Interviewer: Let's begin with the surface the binder covers. It belongs to a TetR family transcriptional regulator from Sphingomonadaceae, perhaps to just one domain of it, and the binder is a nanobody. Both chains are numbered sequentially from their first residue. What does that surface look like?
Target sequence: MKTIAIFSSLAALALTACDTPAEEPPVVEEKLGDYSAVGTEPGWAVDIKGEEIAFTSQSGNDFTLAVQRMKKTDDGWEVKGFSDRHNINIYITTGVECNDGMSDRVYADTVKIEASENGTLNGCGGAFTESDAGPSA
Starting nanobody: QVQLVESGGGLVQAGGSLRLSCGASGTIFIMDWMGWYRQASGKQRELVASIYSGGRTKYADSVKGRFTISRDNAKNTVYLQMNSLKPEDTAVYYCKAGRLDYPRWYWYWGQGTQVTVSS

The predicted pose of the binder on its target:
Amino acid sequence: MKTIAIFSSLAALALTACDTPAEEPPVVEEKLGDYSAVGTEPGWAVDIKGEEIAFTSQSGNDFTLAVQRMKKTDDGWEVKGFSDRHNINIYITTGVECNDGMSDRVYADTVKIEASENGTLNGCGGAFTESDAGPSA
Amino acid sequence: QVQLVESGGGLVQAGGSLRLSCGASGTIFIMDWMGWYRQASGKQRELVASIYSGGRTKYADSVKGRFTISRDNAKNTVYLQMNSLKPEDTAVYYCKAGRLDYPRWYWYWGQGTQVTVSS
């Protein structure tokens, strides 16, 4: 496949280059994009928009952090943020469908969060399917 | 705006019963989560019981077997049946409701109702 030789896609990334030589073409930066997740025991929400993580919880431990790391993993994504007072790790397992335990909604992804003041939180993320064609006003 | 209104608090002898009610008004949406917290004097507020719109419940260990939470979705109302009341159940009881409008939770609090259990 000749187009893989297109060098222009290779920024000076901290490339591994080299797992097996052939299986790692020039690194293309994948991005998660805007992403949201929620949980229901306890209630929490995270909203990743741009390079900002907004976290809210039923207990009121709300904060906003800059994204410090966003990494594609074999199973999904890992997003980390931290400041002097807060640390959050967000682990997204893409394609493992998730029900929020309160409704018939089925979310595309399963999410685990580790937050310094909340501990481990479990929930769902991404788009959900729900046929709610309620009448307009 | 959503408003939560509690009722049913009062003074009761130990071993007695009370039933709390809390109705949500000012919205066309059924609350996804409704629950009761309590705060005894000098203590932190604690979750007592909760119920989802689909009926799943959760209870604090201290009230299991004595308290029952239920809801009427058509009335957007949550109830707490409190049986076998003890003096340590004395607290201000607060209704809380939540609506998930993904990706955001909206939380609402009632004003609280006093429950006093005398020995």

Designer: It is mixed. One part is strand, with small or greasy residues such as the target's A37, V38 and A45, plus W44. Around it lie loops that offer M102, exposed backbone at T40 and G101, and acidic side chains at E41 and D104. The nanobody brings W33 from CDR1, Y52 and R56 from CDR2, and a long CDR3 that includes L100, Y102, P103, W105 and W107. Structures and binding effects alike are calculated here, not measured, so whether any of these designs really binds is unknown.

Interviewer: Trial 1 is P103F, in CDR3. What does the proline do beforehand?

Designer: The binder's P103 rests against the target's S36 and D47, while its neighbour Y102 covers most of the greasy patch nearby. P103F is predicted to strengthen binding, so F103 enters the reference. The new ring reaches S36, A37, V38, Y107 and F128 on the target, and Y102 gives up its hydrogen bond to the backbone of S36. A likely reason is that a large, nonpolar ring suits this greasy patch better than a small proline.

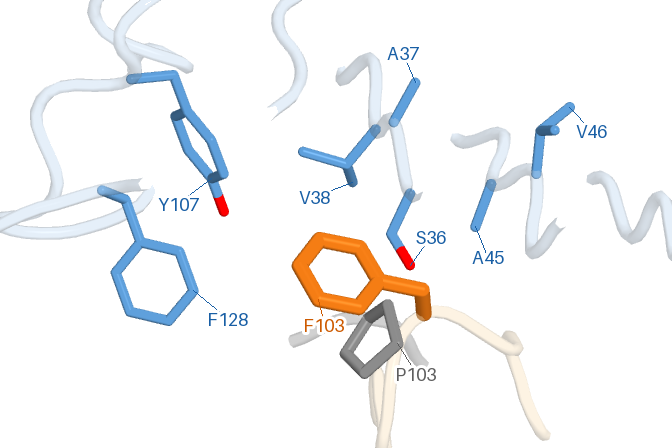
Close-up of P103F, with the old side chain in gray, the new one in orange and the target's S36, A37, V38, A45, V46, Y107 and F128 in blue. The close-ups each come from a single predicted structure, whose polar contacts are dashed; the description keeps to bonds found in a majority of the models.

Interviewer: Trial 2 stays in CDR3 with L100F. What is the leucine touching?

Designer: In the reference, the binder's L100 lies against the target's V38. This replacement is predicted to weaken binding by a wide margin, and L100 stays. Yet F100 touches more of the target: V38, T40, D100 and M102. The binder also shifts as a whole, R56 loses its packing against G101, and W105 exchanges one hydrogen bond for another. Perhaps the bulkier ring gains its own contacts at its neighbours' expense.

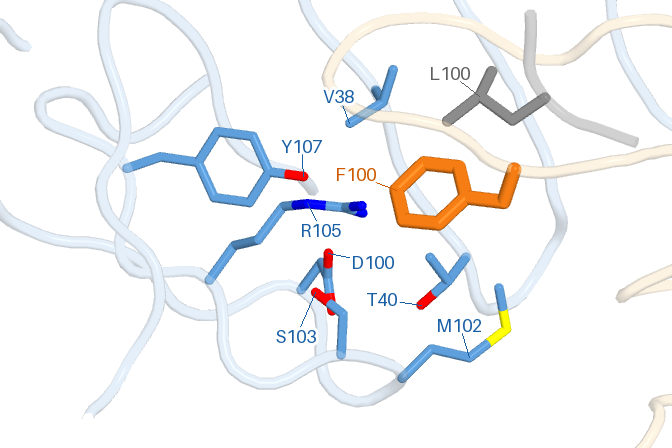
Close-up of L100F beside the target's V38, T40, D100, M102, S103, R105 and Y107.

Interviewer: Trial 3 moves to CDR2, with R56S. What is at stake there?

Designer: Quite a lot. The binder's R56 forms a salt bridge with the target's E41, hydrogen-bonds to T40 and to the backbone of T40 and G101, and packs against E41 and G101. With serine, binding is predicted to weaken greatly, so the arginine remains. S56 has only a slight contact with G101, and Y52 loses its hydrogen bond to the backbone of T40. Serine is short and uncharged, so it probably cannot replace what arginine offers the acidic E41.

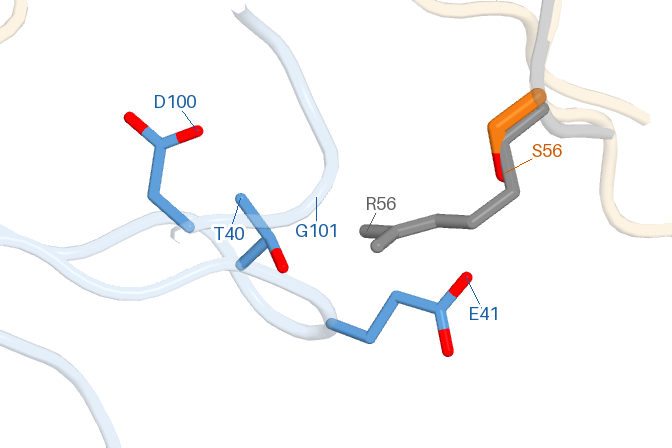
Close-up of R56S beside the target's T40, E41, D100 and G101.

Interviewer: Trial 4 is W105Y, one aromatic residue for another. What does the tryptophan hold?

Designer: The binder's W105 packs against the target's G43, W44, A45 and M102. Its side chain hydrogen-bonds to the backbone of W44, and its own backbone bonds to T56. The model expects much weaker binding with tyrosine, and W105 is kept. It also finds no dependable placement for the variant, so there are no new contacts to read. Tyrosine's smaller ring system may simply cover too little here.

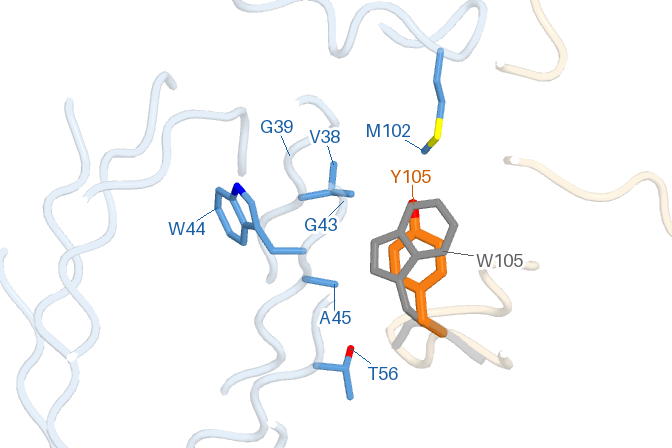
W105Y laid onto the earlier design's pose, beside the target's V38, G39, G43, W44, A45, T56 and M102.

Interviewer: Trial 5 makes two replacements together, Y52F in CDR2 and Y102N in CDR3. What do the two tyrosines do?

Designer: The binder's Y52 packs against the target's T40 and M102 and hydrogen-bonds to the backbone of T40. Y102, since F103 arrived, only grazes D47. Together the replacements are predicted to weaken binding, though not drastically, and neither is carried forward. F52 keeps the packing but, lacking a hydroxyl, loses the hydrogen bond. N102 grazes D47 and K49, and F103 loses its contact with A37. The missing hydroxyl is a plausible cause, but the trial cannot separate the two replacements.

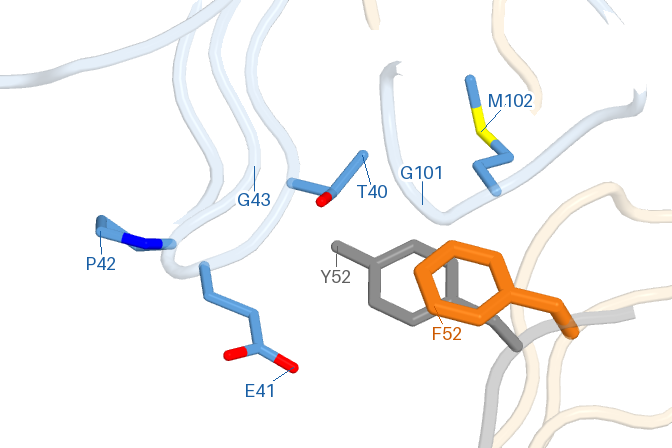
Close-up of Y52F beside the target's T40, E41, P42, G43, G101 and M102.

Interviewer: Trial 6 is W107F, near the end of CDR3. What does W107 contribute?

Designer: The binder's W107 packs against the target's S57 and Q58, and its side chain hydrogen-bonds to the backbone of S57. Phenylalanine is predicted to weaken binding severely, so W107 stays. The variant has no trustworthy pose. One likely factor is that phenylalanine's side chain cannot form a hydrogen bond of that kind.

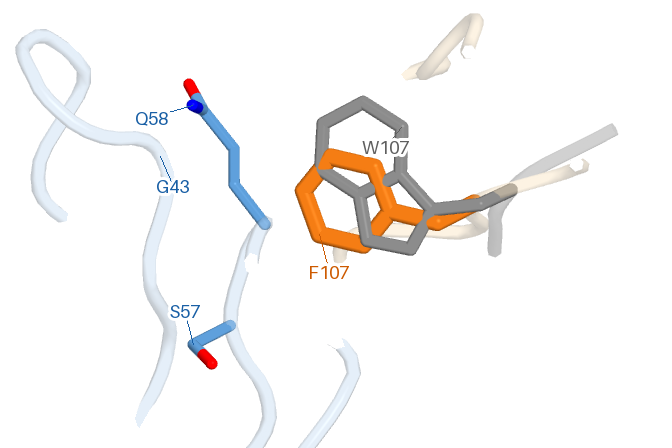
Close-up of W107F beside the target's G43, S57 and Q58.

Interviewer: Trial 7 pairs R56G with R104Y, so two positive charges go at once. What do they face?

Designer: Acidic residues, in both cases. The binder's R56 has its salt bridge to the target's E41 along with the hydrogen bonds at T40 and G101, and R104 has a salt bridge to D47. Losing both arginines is predicted to weaken binding heavily, and the reference is unchanged. The model cannot settle on a pose. The lost charges offer a reasonable explanation, though the share owed to each position stays unknown.

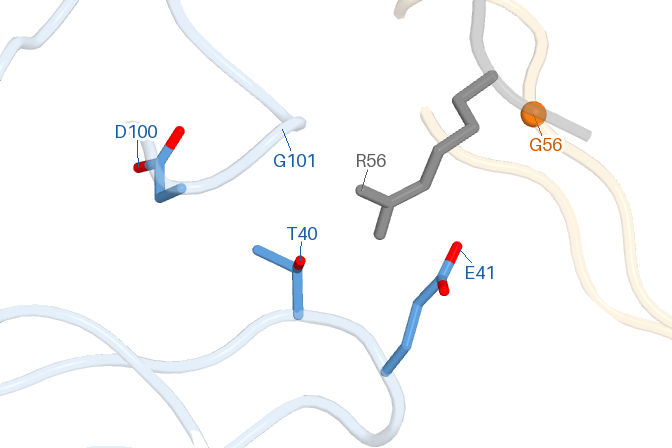
Close-up of R56G beside the target's T40, E41, D100 and G101.

Interviewer: Trial 8 returns to L100F, this time together with Y102S. How do those positions stand beforehand?

Designer: The binder's L100 packs against the target's V38, and Y102 only brushes D47. As a pair, the replacements are predicted to strengthen binding, and both F100 and S102 join the reference. F100 now packs against V38 and M102, while S102 still just brushes D47. Since L100F alone fares badly in trial 2, the partner matters. Possibly the small serine leaves more room for the phenylalanine, but Y102S is never tried by itself.

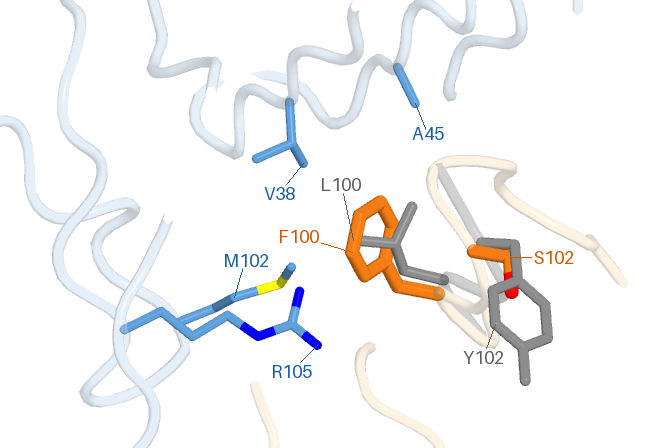
Close-up of L100F and Y102S beside the target's V38, A45, M102 and R105.

Interviewer: Trial 9 is F103Y, which adds a single hydroxyl to the residue from trial 1. What surrounds it?

Designer: The binder's F103 packs against the target's S36, A37, V38, D47, Y107 and F128. Tyrosine is predicted to weaken binding by a large amount, and F103 remains. Y103 gains a hydrogen bond to the backbone of G126, but loses its packing on A37, V38 and D47. Elsewhere, R56 loses its hydrogen bonds at T40. It seems that a polar hydroxyl is poorly suited to this greasy patch, and one new hydrogen bond does not make up for it.

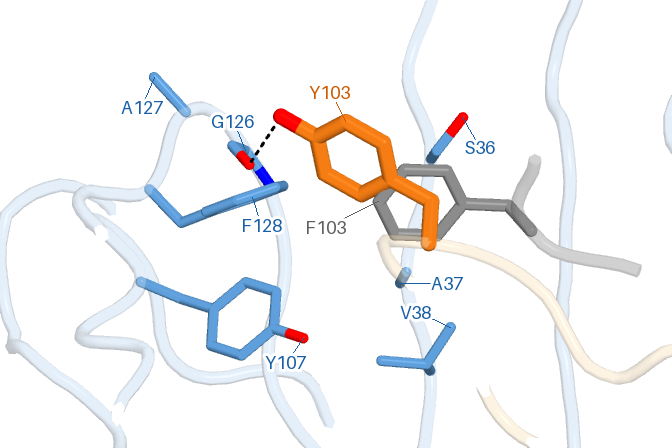
Close-up of F103Y beside the target's S36, A37, V38, Y107, G126, A127 and F128.

Interviewer: Trial 10 repeats R56S, now with F100 and S102 in place. Is the arginine's role any different?

Designer: No, the binder's R56 still has its salt bridge to the target's E41 and its hydrogen bonds at T40 and G101. Serine is again predicted to weaken binding greatly, and R56 stays. This time the model cannot even place the variant with confidence. The earlier inference still fits: a short, neutral side chain is a poor stand-in for a long, charged one.

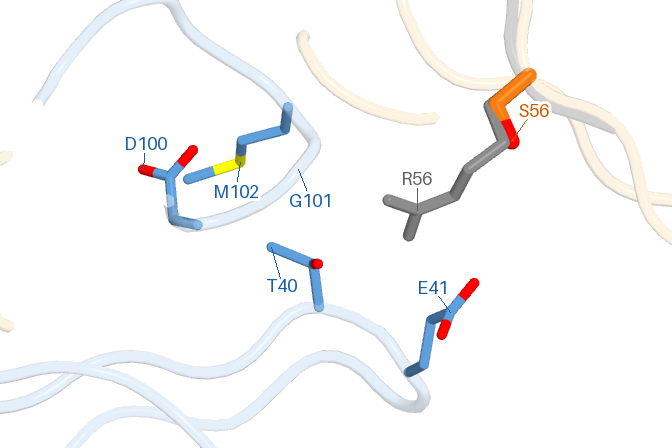
R56S laid onto the earlier design's pose, beside the target's T40, E41, D100, G101 and M102.

Interviewer: Trial 11 is F100V. What would valine be taking over?

Designer: The packing of the binder's F100 against the target's V38 and M102. The replacement is predicted to weaken binding strongly, so F100 is retained. No reliable pose emerges. Valine is nonpolar too, but much smaller, and it probably fills less of the space between those two residues.

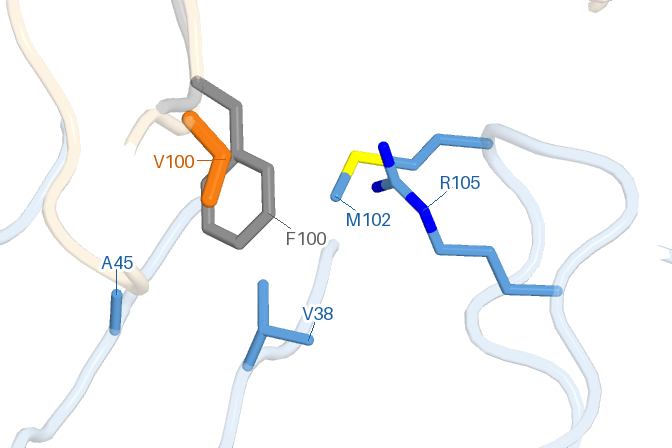
Close-up of F100V beside the target's V38, A45, M102 and R105.

Interviewer: Trial 12 combines F100P with R104V. What does each original residue touch?

Designer: The binder's F100 sits on the target's V38 and M102, while R104 now has only light contact with A45, A54 and T56. The pair is predicted to weaken binding sharply, and neither replacement is kept. The model gives no steady pose. Proline lacks the aromatic ring, which may well matter, but the loss of R104 could contribute too.

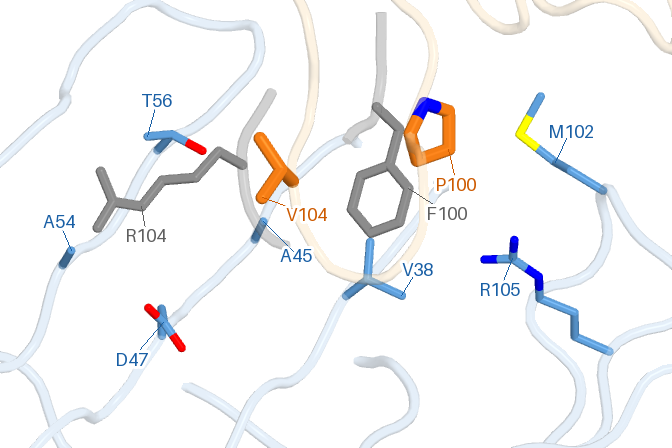
Close-up of F100P and R104V beside the target's V38, A45, D47, A54, T56, M102 and R105.

Interviewer: Trial 13 is G54R, in CDR2. Does the glycine touch anything?

Designer: Nothing consistent on the target. Arginine here is predicted to strengthen binding, and R54 goes into the reference. It packs against the target's S103 and forms a salt bridge with D104. The likely reason is charge: a positive side chain now meets an acidic residue that the glycine leaves unused.

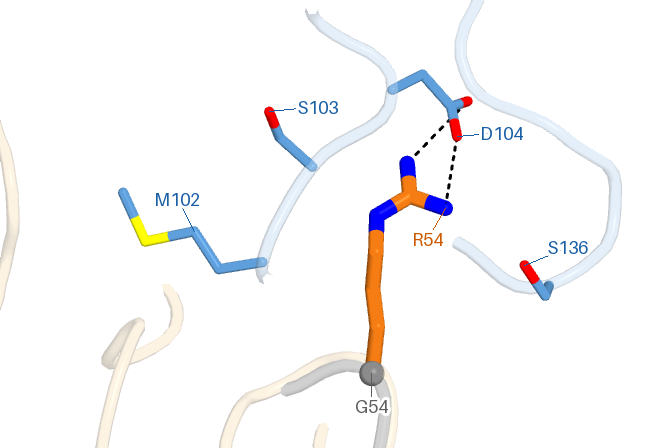
Close-up of G54R beside the target's M102, S103, D104 and S136.

Interviewer: Trial 14 goes back to the tryptophan of trial 4, with W105K. What does a lysine replace?

Designer: The same broad set of contacts: the binder's W105 packs on the target's G43, W44, A45 and M102, with hydrogen bonds to the W44 backbone and to T56. Lysine is predicted to weaken binding profoundly, and W105 stays. Once more there is no pose to rely on. A flexible, charged chain is probably a poor substitute for a wide aromatic surface.

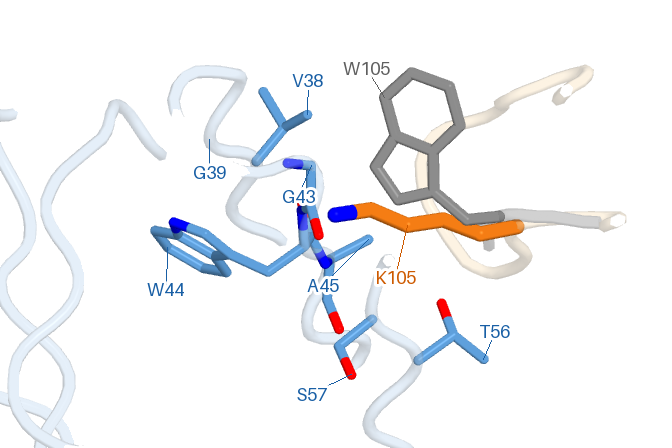
W105K laid onto the earlier design's pose, beside the target's V38, G39, G43, W44, A45, T56 and S57.

Interviewer: Trial 15 joins R56Y to W105F. Are both positions still as busy?

Designer: Yes. The binder's R56 hydrogen-bonds at the target's T40 and G101 and packs on E41, though the salt bridge no longer appears, and W105 keeps all its contacts. The double replacement is predicted to weaken binding very markedly, and both originals remain. The variant's pose is uncertain. Tyrosine lacks arginine's charge and phenylalanine is smaller than tryptophan, so either could be responsible.

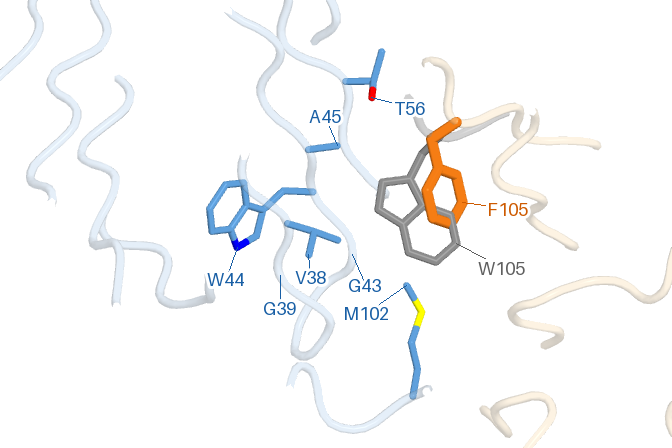
W105F laid onto the earlier design's pose, beside the target's V38, G39, G43, W44, A45, T56 and M102.

Interviewer: Trial 16 is W33L, in CDR1. What does this tryptophan meet?

Designer: Only the target's Q58, against which the binder's W33 packs. Leucine is predicted to weaken binding substantially, so W33 stays. L33 still packs on Q58, and Y37 even gains a hydrogen bond to that residue's backbone. The contacts therefore do not explain the size of the drop. Leucine's smaller, non-aromatic side chain may cover Q58 less well.

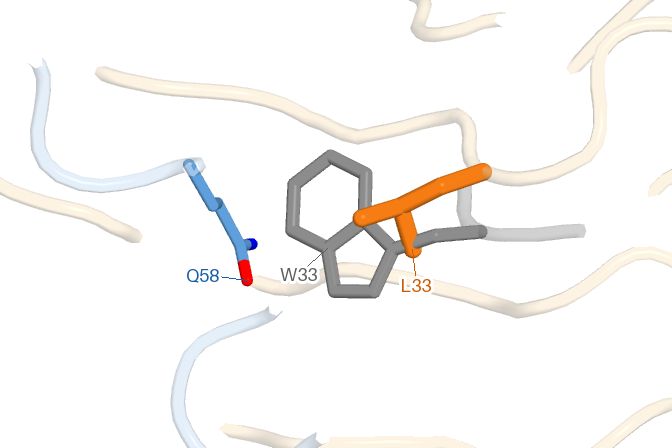
Close-up of W33L beside the target's Q58.

Interviewer: Which design stands at the end?

Designer: The one from trial 13, which carries P103F, L100F, Y102S and G54R. It is predicted to bind far better than the starting nanobody, and its modelled interface is confident.
Final nanobody: QVQLVESGGGLVQAGGSLRLSCGASGTIFIMDWMGWYRQASGKQRELVASIYSRGRTKYADSVKGRFTISRDNAKNTVYLQMNSLKPEDTAVYYCKAGRFDSFRWYWYWGQGTQVTVSS

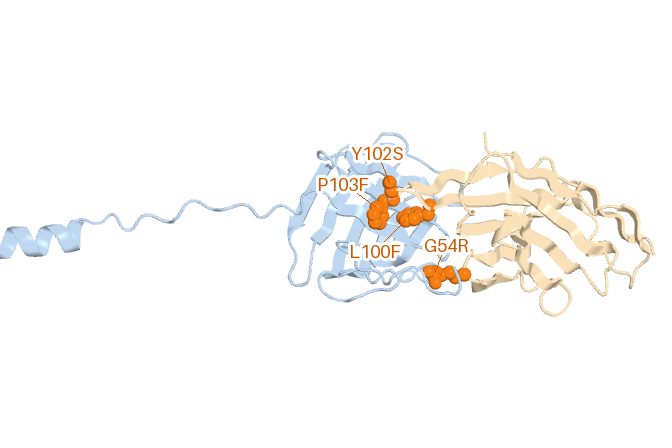
The whole final complex, with the target in pale blue, the binder in pale orange and the side chains that differ from the start as orange spheres.

Interviewer: So what does this target want from a binder?

Designer: The predictions favor broad aromatic side chains in CDR3, with positive charge in CDR2. At position 103, phenylalanine suits the greasy patch around the target's A37, V38 and F128; proline covers less, and tyrosine's hydroxyl appears unwelcome. Position 105 calls for tryptophan, since tyrosine and lysine each fare much worse alone, as does phenylalanine alongside R56Y. Tryptophan is also favored at 107 and 33, over phenylalanine and leucine respectively.

Position 100 depends on its surroundings. Phenylalanine does well against V38 and M102 when serine sits at 102, but poorly with tyrosine there, and valine is no substitute.

In CDR2, arginine at 56 serves E41, T40 and G101, and serine fails there twice. Arginine at 54 adds a partner for D104. Tyrosine at 52 looks worth keeping for its hydrogen bond to T40, though its only test comes paired with Y102N. The value of R104 is also unsettled, because it changes only in pairs.

What to avoid, then, is trimming the large aromatics, putting polar groups against the greasy patch, or giving up the arginine that faces E41. A new contact is not proof of a gain either: L100F alone and F103Y both make some, and both are predicted to weaken binding.